User: What is the target, and where does the binder sit on it?

Reply: It is a MarR-type helix-turn-helix protein from Actinomycetes. The site spans several helices and combines nonpolar surface with polar and charged side chains. The structures and binding outcomes discussed here are all computational estimates, with no measurements behind them.

User: The target sequence is: MSDLGRDLGRELSTAVVAFHEAVGAHLGVTAVDQRALALIGRHGPMTAGDLAKRINLTPGAVTGVVDRLERAGLARRDPDPTDRRRVLVTAVGNALGSAFAGLNAAMGEVTARYNPEQQQLIADWATRTAEVLREETRKLTTSRDTSGS

The starting design, a 92-residue minibinder, is: SKLSLREAYNTAKILFALALNPDYAVEALKSSVEQMFKNAKPGEREELYDIIEEMTKFFVKQMEDENAKEYVKKNFSREKVKKMYEEYLAQQ

Each round is compared with the template, the best design so far. The first puts serine in place of Ala19 and aspartate in place of Glu64, both in binder loops. The Ala19 backbone hydrogen-bonds to target His20, and Glu64 forms a salt bridge with target Arg138. Does the pair favour or disfavour binding?

Reply: It is predicted to do neither, so the starting design remains the template. Ser19 only grazes target Val16 and His20, and Asp64 only grazes target Arg134. The two lost polar links appear dispensable.

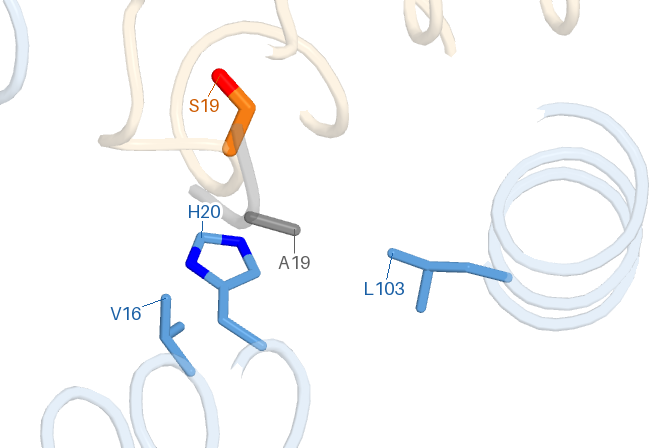
Serine (orange) in place of the binder's Ala19 (gray), with target Val16, His20 and Leu103 in blue. Throughout, dashed lines are the polar contacts of just the one model drawn; the discussion ignores those that don't recur across predictions.

User: Asn67, in the binder's fourth helix, has no lasting contact with the target. Should aspartate in place of Asn67 be avoided?

Reply: No, it boosts predicted binding, and this variant becomes the template. Asp67 forms salt bridges with target Arg42 and Arg54, and rests against target His43 with a hydrogen bond. The binder's Asp65 loses its own bridge to that Arg42, but a carboxylate placed to engage both arginines probably more than compensates.

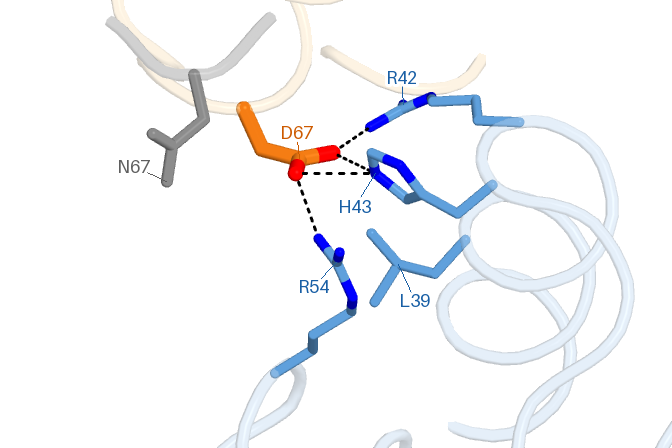
Aspartate in place of Asn67, with target Leu39, Arg42, His43 and Arg54.

User: In this template, the binder's Ala19 only brushes target His20. Verdict on glutamate in place of Ala19?

Reply: Neutral in the predictions, and not kept. Glu19 makes only glancing contact with target Val16 and His20. Like serine, it seems to find no useful partner from this loop position.

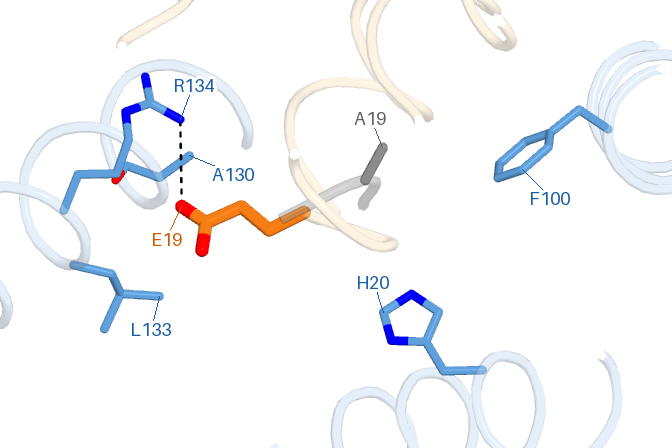
Glutamate in place of Ala19, with target His20, Phe100 and Arg134.

User: Ile14, in the binder's first helix, lies against target Ile122 and Ala123. Would phenylalanine in place of Ile14 hurt the binder's grip?

Reply: Yes, it is expected to weaken binding, so Ile14 stays. The ring keeps both partners and also reaches target Met107 and Thr111, so the contacts alone don't explain the drop. A rigid aromatic ring may fit this space less comfortably than a smaller, branched side chain.

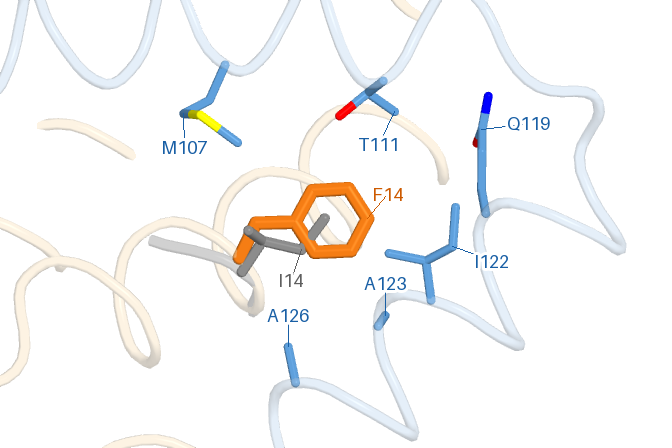
Phenylalanine in place of Ile14, with target Met107, Thr111, Ile122 and Ala123.

User: Glu27, in the binder's second helix, touches target Leu96 and Phe100 and hydrogen-bonds to the backbone of target Gly97. Does valine in place of Glu27 weaken or strengthen the association?

Reply: Neither, as modelled, and the template is unchanged. Val27 loses the hydrogen bond but still meets target Leu96 and Phe100, suggesting that covering this nonpolar patch matters more than carrying a charge.

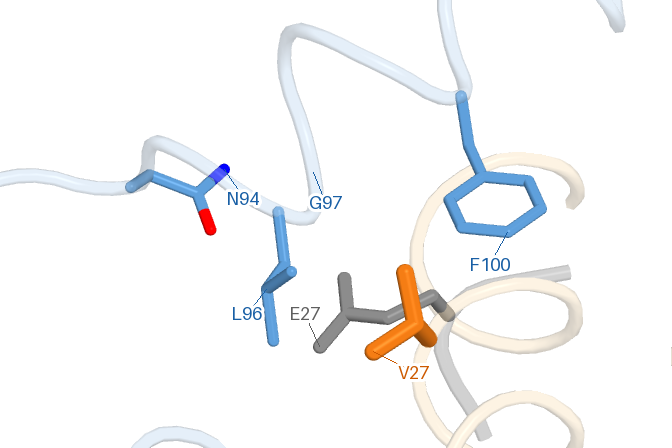
Valine in place of Glu27, with target Leu96, Gly97 and Phe100.

User: In the same helix, Tyr24 sits against target His20 and Phe100 and hydrogen-bonds to target Gln34. Comment on whether phenylalanine in place of Tyr24 favours or disfavours binding.

Reply: Predicted binding is about the same, so Tyr24 remains. Without the hydroxyl the hydrogen bond goes, but the ring nestles among target His20, Gln34, Leu96 and Phe100. The ring probably does most of the work here.

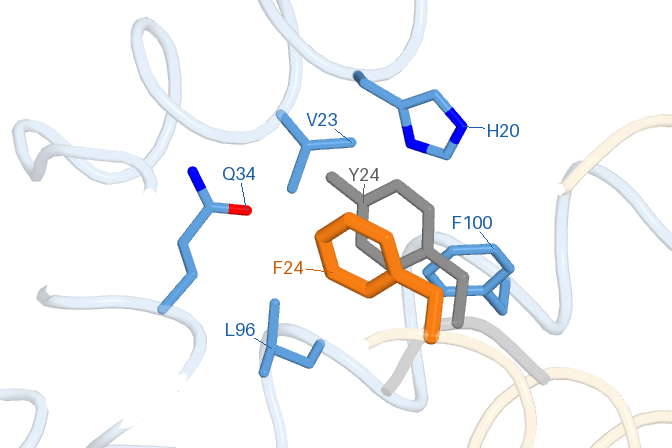
Phenylalanine in place of Tyr24, with target His20, Gln34, Leu96 and Phe100.

User: This round combines asparagine in place of Leu3 with tyrosine in place of Ile14. Leu3, in the binder's opening loop, touches target Gly108, while Ile14 meets target Ile122 and Ala123. Should the combination be avoided?

Reply: Yes, computed binding drops, and neither mutation is kept. Asn3 scarcely reaches target Pro116, Tyr14 lies against target Met107, Ile122 and Ala126, and the binder's Glu7 picks up target Ala112. The phenylalanine result makes the ring at position 14 a plausible cause, though losing Leu3 could also contribute.

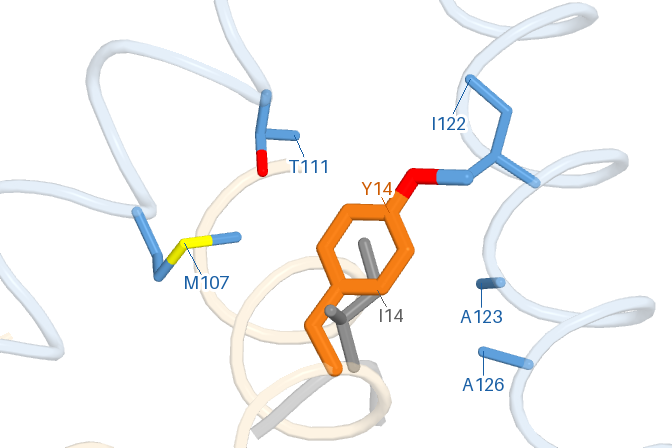
Tyrosine in place of Ile14, with target Met107, Ile122, Ala123 and Ala126.

User: Val26, in the binder's second helix, leans on target Arg42. Verdict on isoleucine in place of Val26?

Reply: Beneficial, according to the prediction, and Ile26 joins the template. It meets the same arginine, and its extra carbon may cover that side chain's nonpolar stem better. Elsewhere, the binder's Leu20 gains contact with target Val16 and Val17 and a backbone hydrogen bond to target His20, while binder Thr11 and Ser31 part from target Gly108 and Phe100, respectively. The benefit may therefore come partly from a shift in how the binder sits.

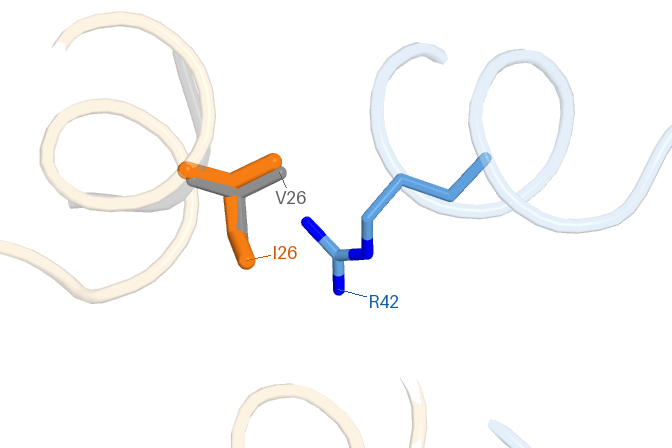
Isoleucine in place of Val26, with target Arg42.

User: Next come glutamine in place of Glu7 and valine in place of Ile26. Glu7, in the binder's first helix, touches and hydrogen-bonds to target Gln119, and Ile26 rests on target Arg42. Would this variant hurt the grip?

Reply: Yes, modelled binding weakens, so the template stands. Both new residues touch the same partners as before, but Gln7 lacks the hydrogen bond. Binder Leu20 loses target Val17 and its bond to target His20, which bonds to the binder's Ala19 backbone instead. Binder Ser31 returns to target Phe100, and binder Gln35 meets target Asn104. Much of this reverses the previous round, which points to the valine, although this pair cannot clear the glutamine.

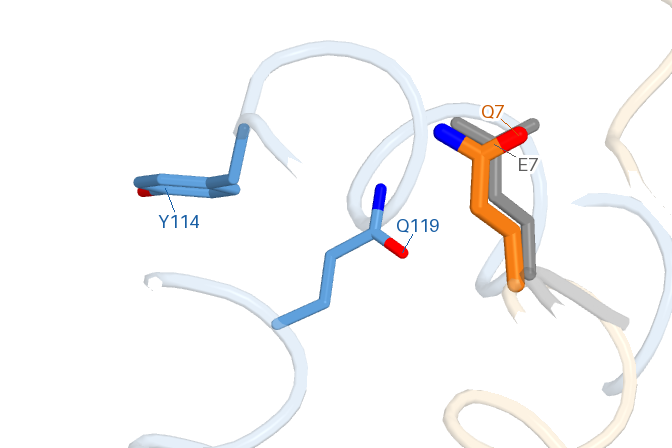
Glutamine in place of Glu7, with target Tyr114 and Gln119.

User: Ser32, in the binder's second helix, is in only faint contact with target Asn104 in this template. Does leucine in place of Ser32 weaken or strengthen the association?

Reply: It weakens the predicted association and is dropped. Leu32 finds no stable partner on the target. Binder Leu15 also loses target Leu103, and binder Leu20 loses target Val17 and its hydrogen bond to target His20. A bulky nonpolar residue here may disturb the seating of the binder while offering nothing in return.

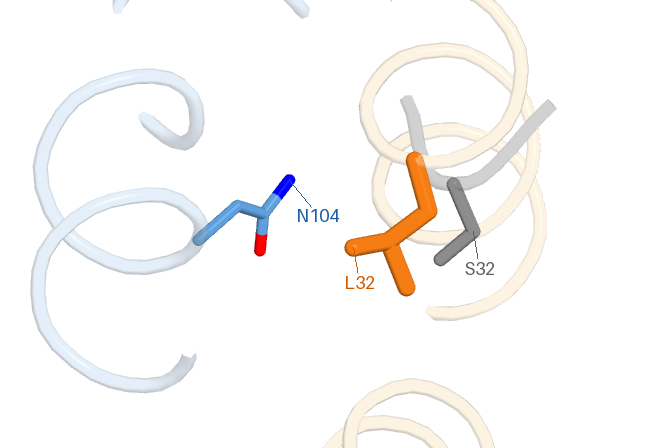
Leucine in place of Ser32, with target Asn104.

User: The binder's loop residue Leu20 contacts target Val16, Val17 and His20, with a backbone hydrogen bond to that histidine. Does proline in place of Leu20 favour or disfavour binding?

Reply: It does neither in the predictions, and the template keeps leucine. Pro20 retains only the packing against target His20, and binder Tyr24 loses a hydrogen bond to that residue's backbone. The leucine's extra contacts may be worth little, or a stiffer loop may offset their loss.

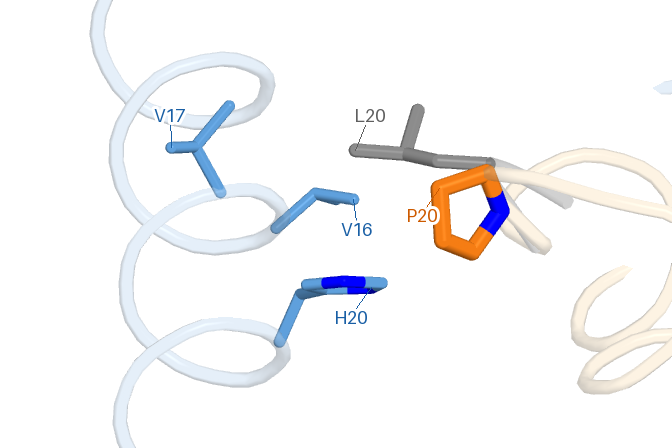
Proline in place of Leu20, with target Val16, Val17 and His20.

User: Now take valine in place of Ala28 with arginine in place of Gln62. Ala28, in the binder's second helix, skims target Phe100 and Asn104. Gln62, in the third, lies against target Glu131 and hydrogen-bonds to it and to target Arg134. Should these mutations be avoided?

Reply: No, together they boost computed binding, and both enter the template. Val28 settles against target Phe100, while Arg62 touches target Thr127 and forms a salt bridge with target Glu131. Binder Ser31 also gains target Ala101. Fuller nonpolar packing and charge pairing are both plausible reasons, and this round cannot separate them.

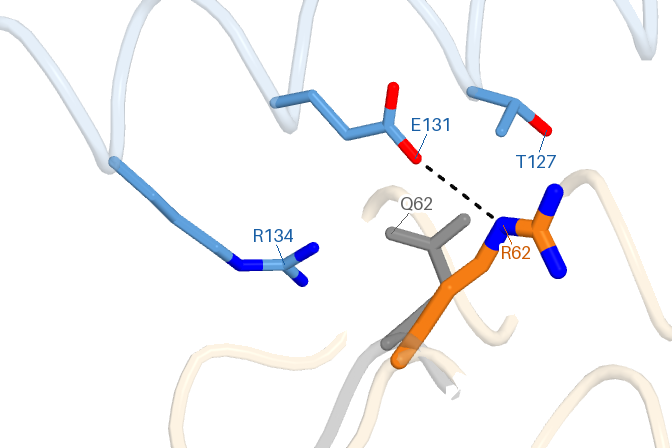
Arginine in place of Gln62, with target Thr127, Glu131 and Arg134.

User: The binder's Glu7 still touches and hydrogen-bonds to target Gln119, while its loop residue Ser77 has no persistent target contact. Verdict on glutamine in place of Glu7 plus threonine in place of Ser77?

Reply: Neutral, as modelled, so neither is carried forward. Gln7 stays against target Gln119 without the hydrogen bond, and Thr77 remains out of contact. That bond seems expendable, which strengthens the case that valine at position 26 explains the earlier drop with Gln7.

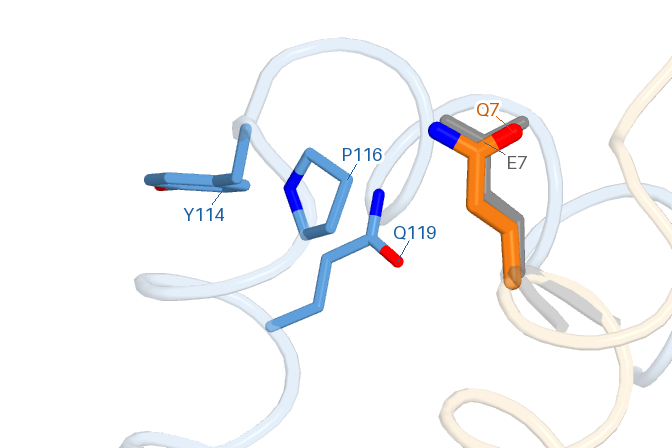
Glutamine in place of Glu7, with target Tyr114, Pro116 and Gln119.

User: Consider histidine in place of Leu3 and lysine in place of Leu20, both in binder loops. Leu3 now touches target Gly108 and Ala112. Leu20 meets target Val16, Val17 and His20 and keeps its backbone hydrogen bond. Would this variant hurt the grip?

Reply: No, it is predicted to improve it, and it becomes the template. His3 lies against target Glu109 and hydrogen-bonds to it, while Lys20 keeps only the packing against target His20. Binder Glu7 trades its hydrogen bond to target Gln119 for contact with target Gly108, Thr111 and Ala112. The new contacts near the binder's amino terminus may explain the gain, but neither mutation is tested alone.

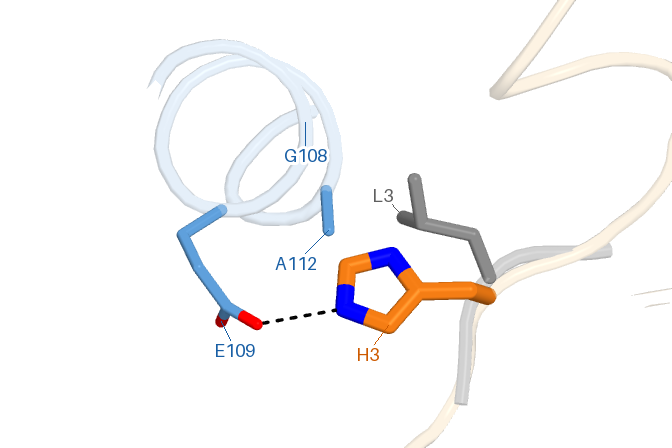
Histidine in place of Leu3, with target Gly108, Glu109 and Ala112.

User: Arg62, in the binder's third helix, has its salt bridge to target Glu131. Does lysine in place of Arg62 weaken or strengthen the association?

Reply: It is expected to do neither, so Arg62 stays. Lys62 makes the same bridge and touches target Thr127, suggesting that either long, positively charged side chain serves.

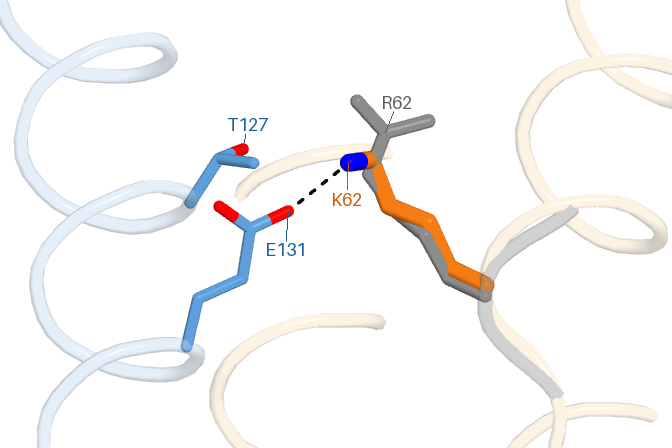
Lysine in place of Arg62, with target Thr127 and Glu131.

User: Which design comes out best overall?

Reply: The one with histidine in place of Leu3, lysine in place of Leu20, isoleucine in place of Val26, valine in place of Ala28, arginine in place of Gln62 and aspartate in place of Asn67. Its predicted binding is far better than the starting design's, and its interface is modelled with confidence.

Its sequence is: SKHSLREAYNTAKILFALAKNPDYAIEVLKSSVEQMFKNAKPGEREELYDIIEEMTKFFVKRMEDEDAKEYVKKNFSREKVKKMYEEYLAQQ

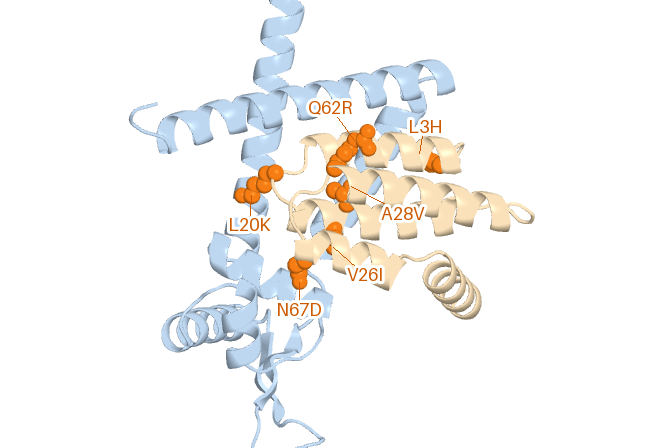
The whole final complex, with the target in pale blue, the binder in pale orange and the side chains that differ from the start as orange spheres.

User: What does this target want from a binder?

Reply: The predictions favour matched charges around a closely fitted nonpolar centre. The clearest support is for aspartate at binder position 67, facing target Arg42, His43 and Arg54, and for isoleucine at 26, against target Arg42, and at 14, against target Ile122 and Ala123.

They also favour two pairs whose members share the credit. One is valine at 28, on target Phe100, with arginine or lysine at 62, opposite target Glu131. The other is histidine at 3, beside target Glu109, with lysine at 20. Over target Leu96 and Phe100, packing seems to matter more than hydrogen bonding: binder position 24 accepts tyrosine or phenylalanine, and 27 accepts glutamate or valine.

The predictions argue against aromatic rings at binder position 14, shrinking 26 to valine, and replacing the small, polar serine at 32 with leucine.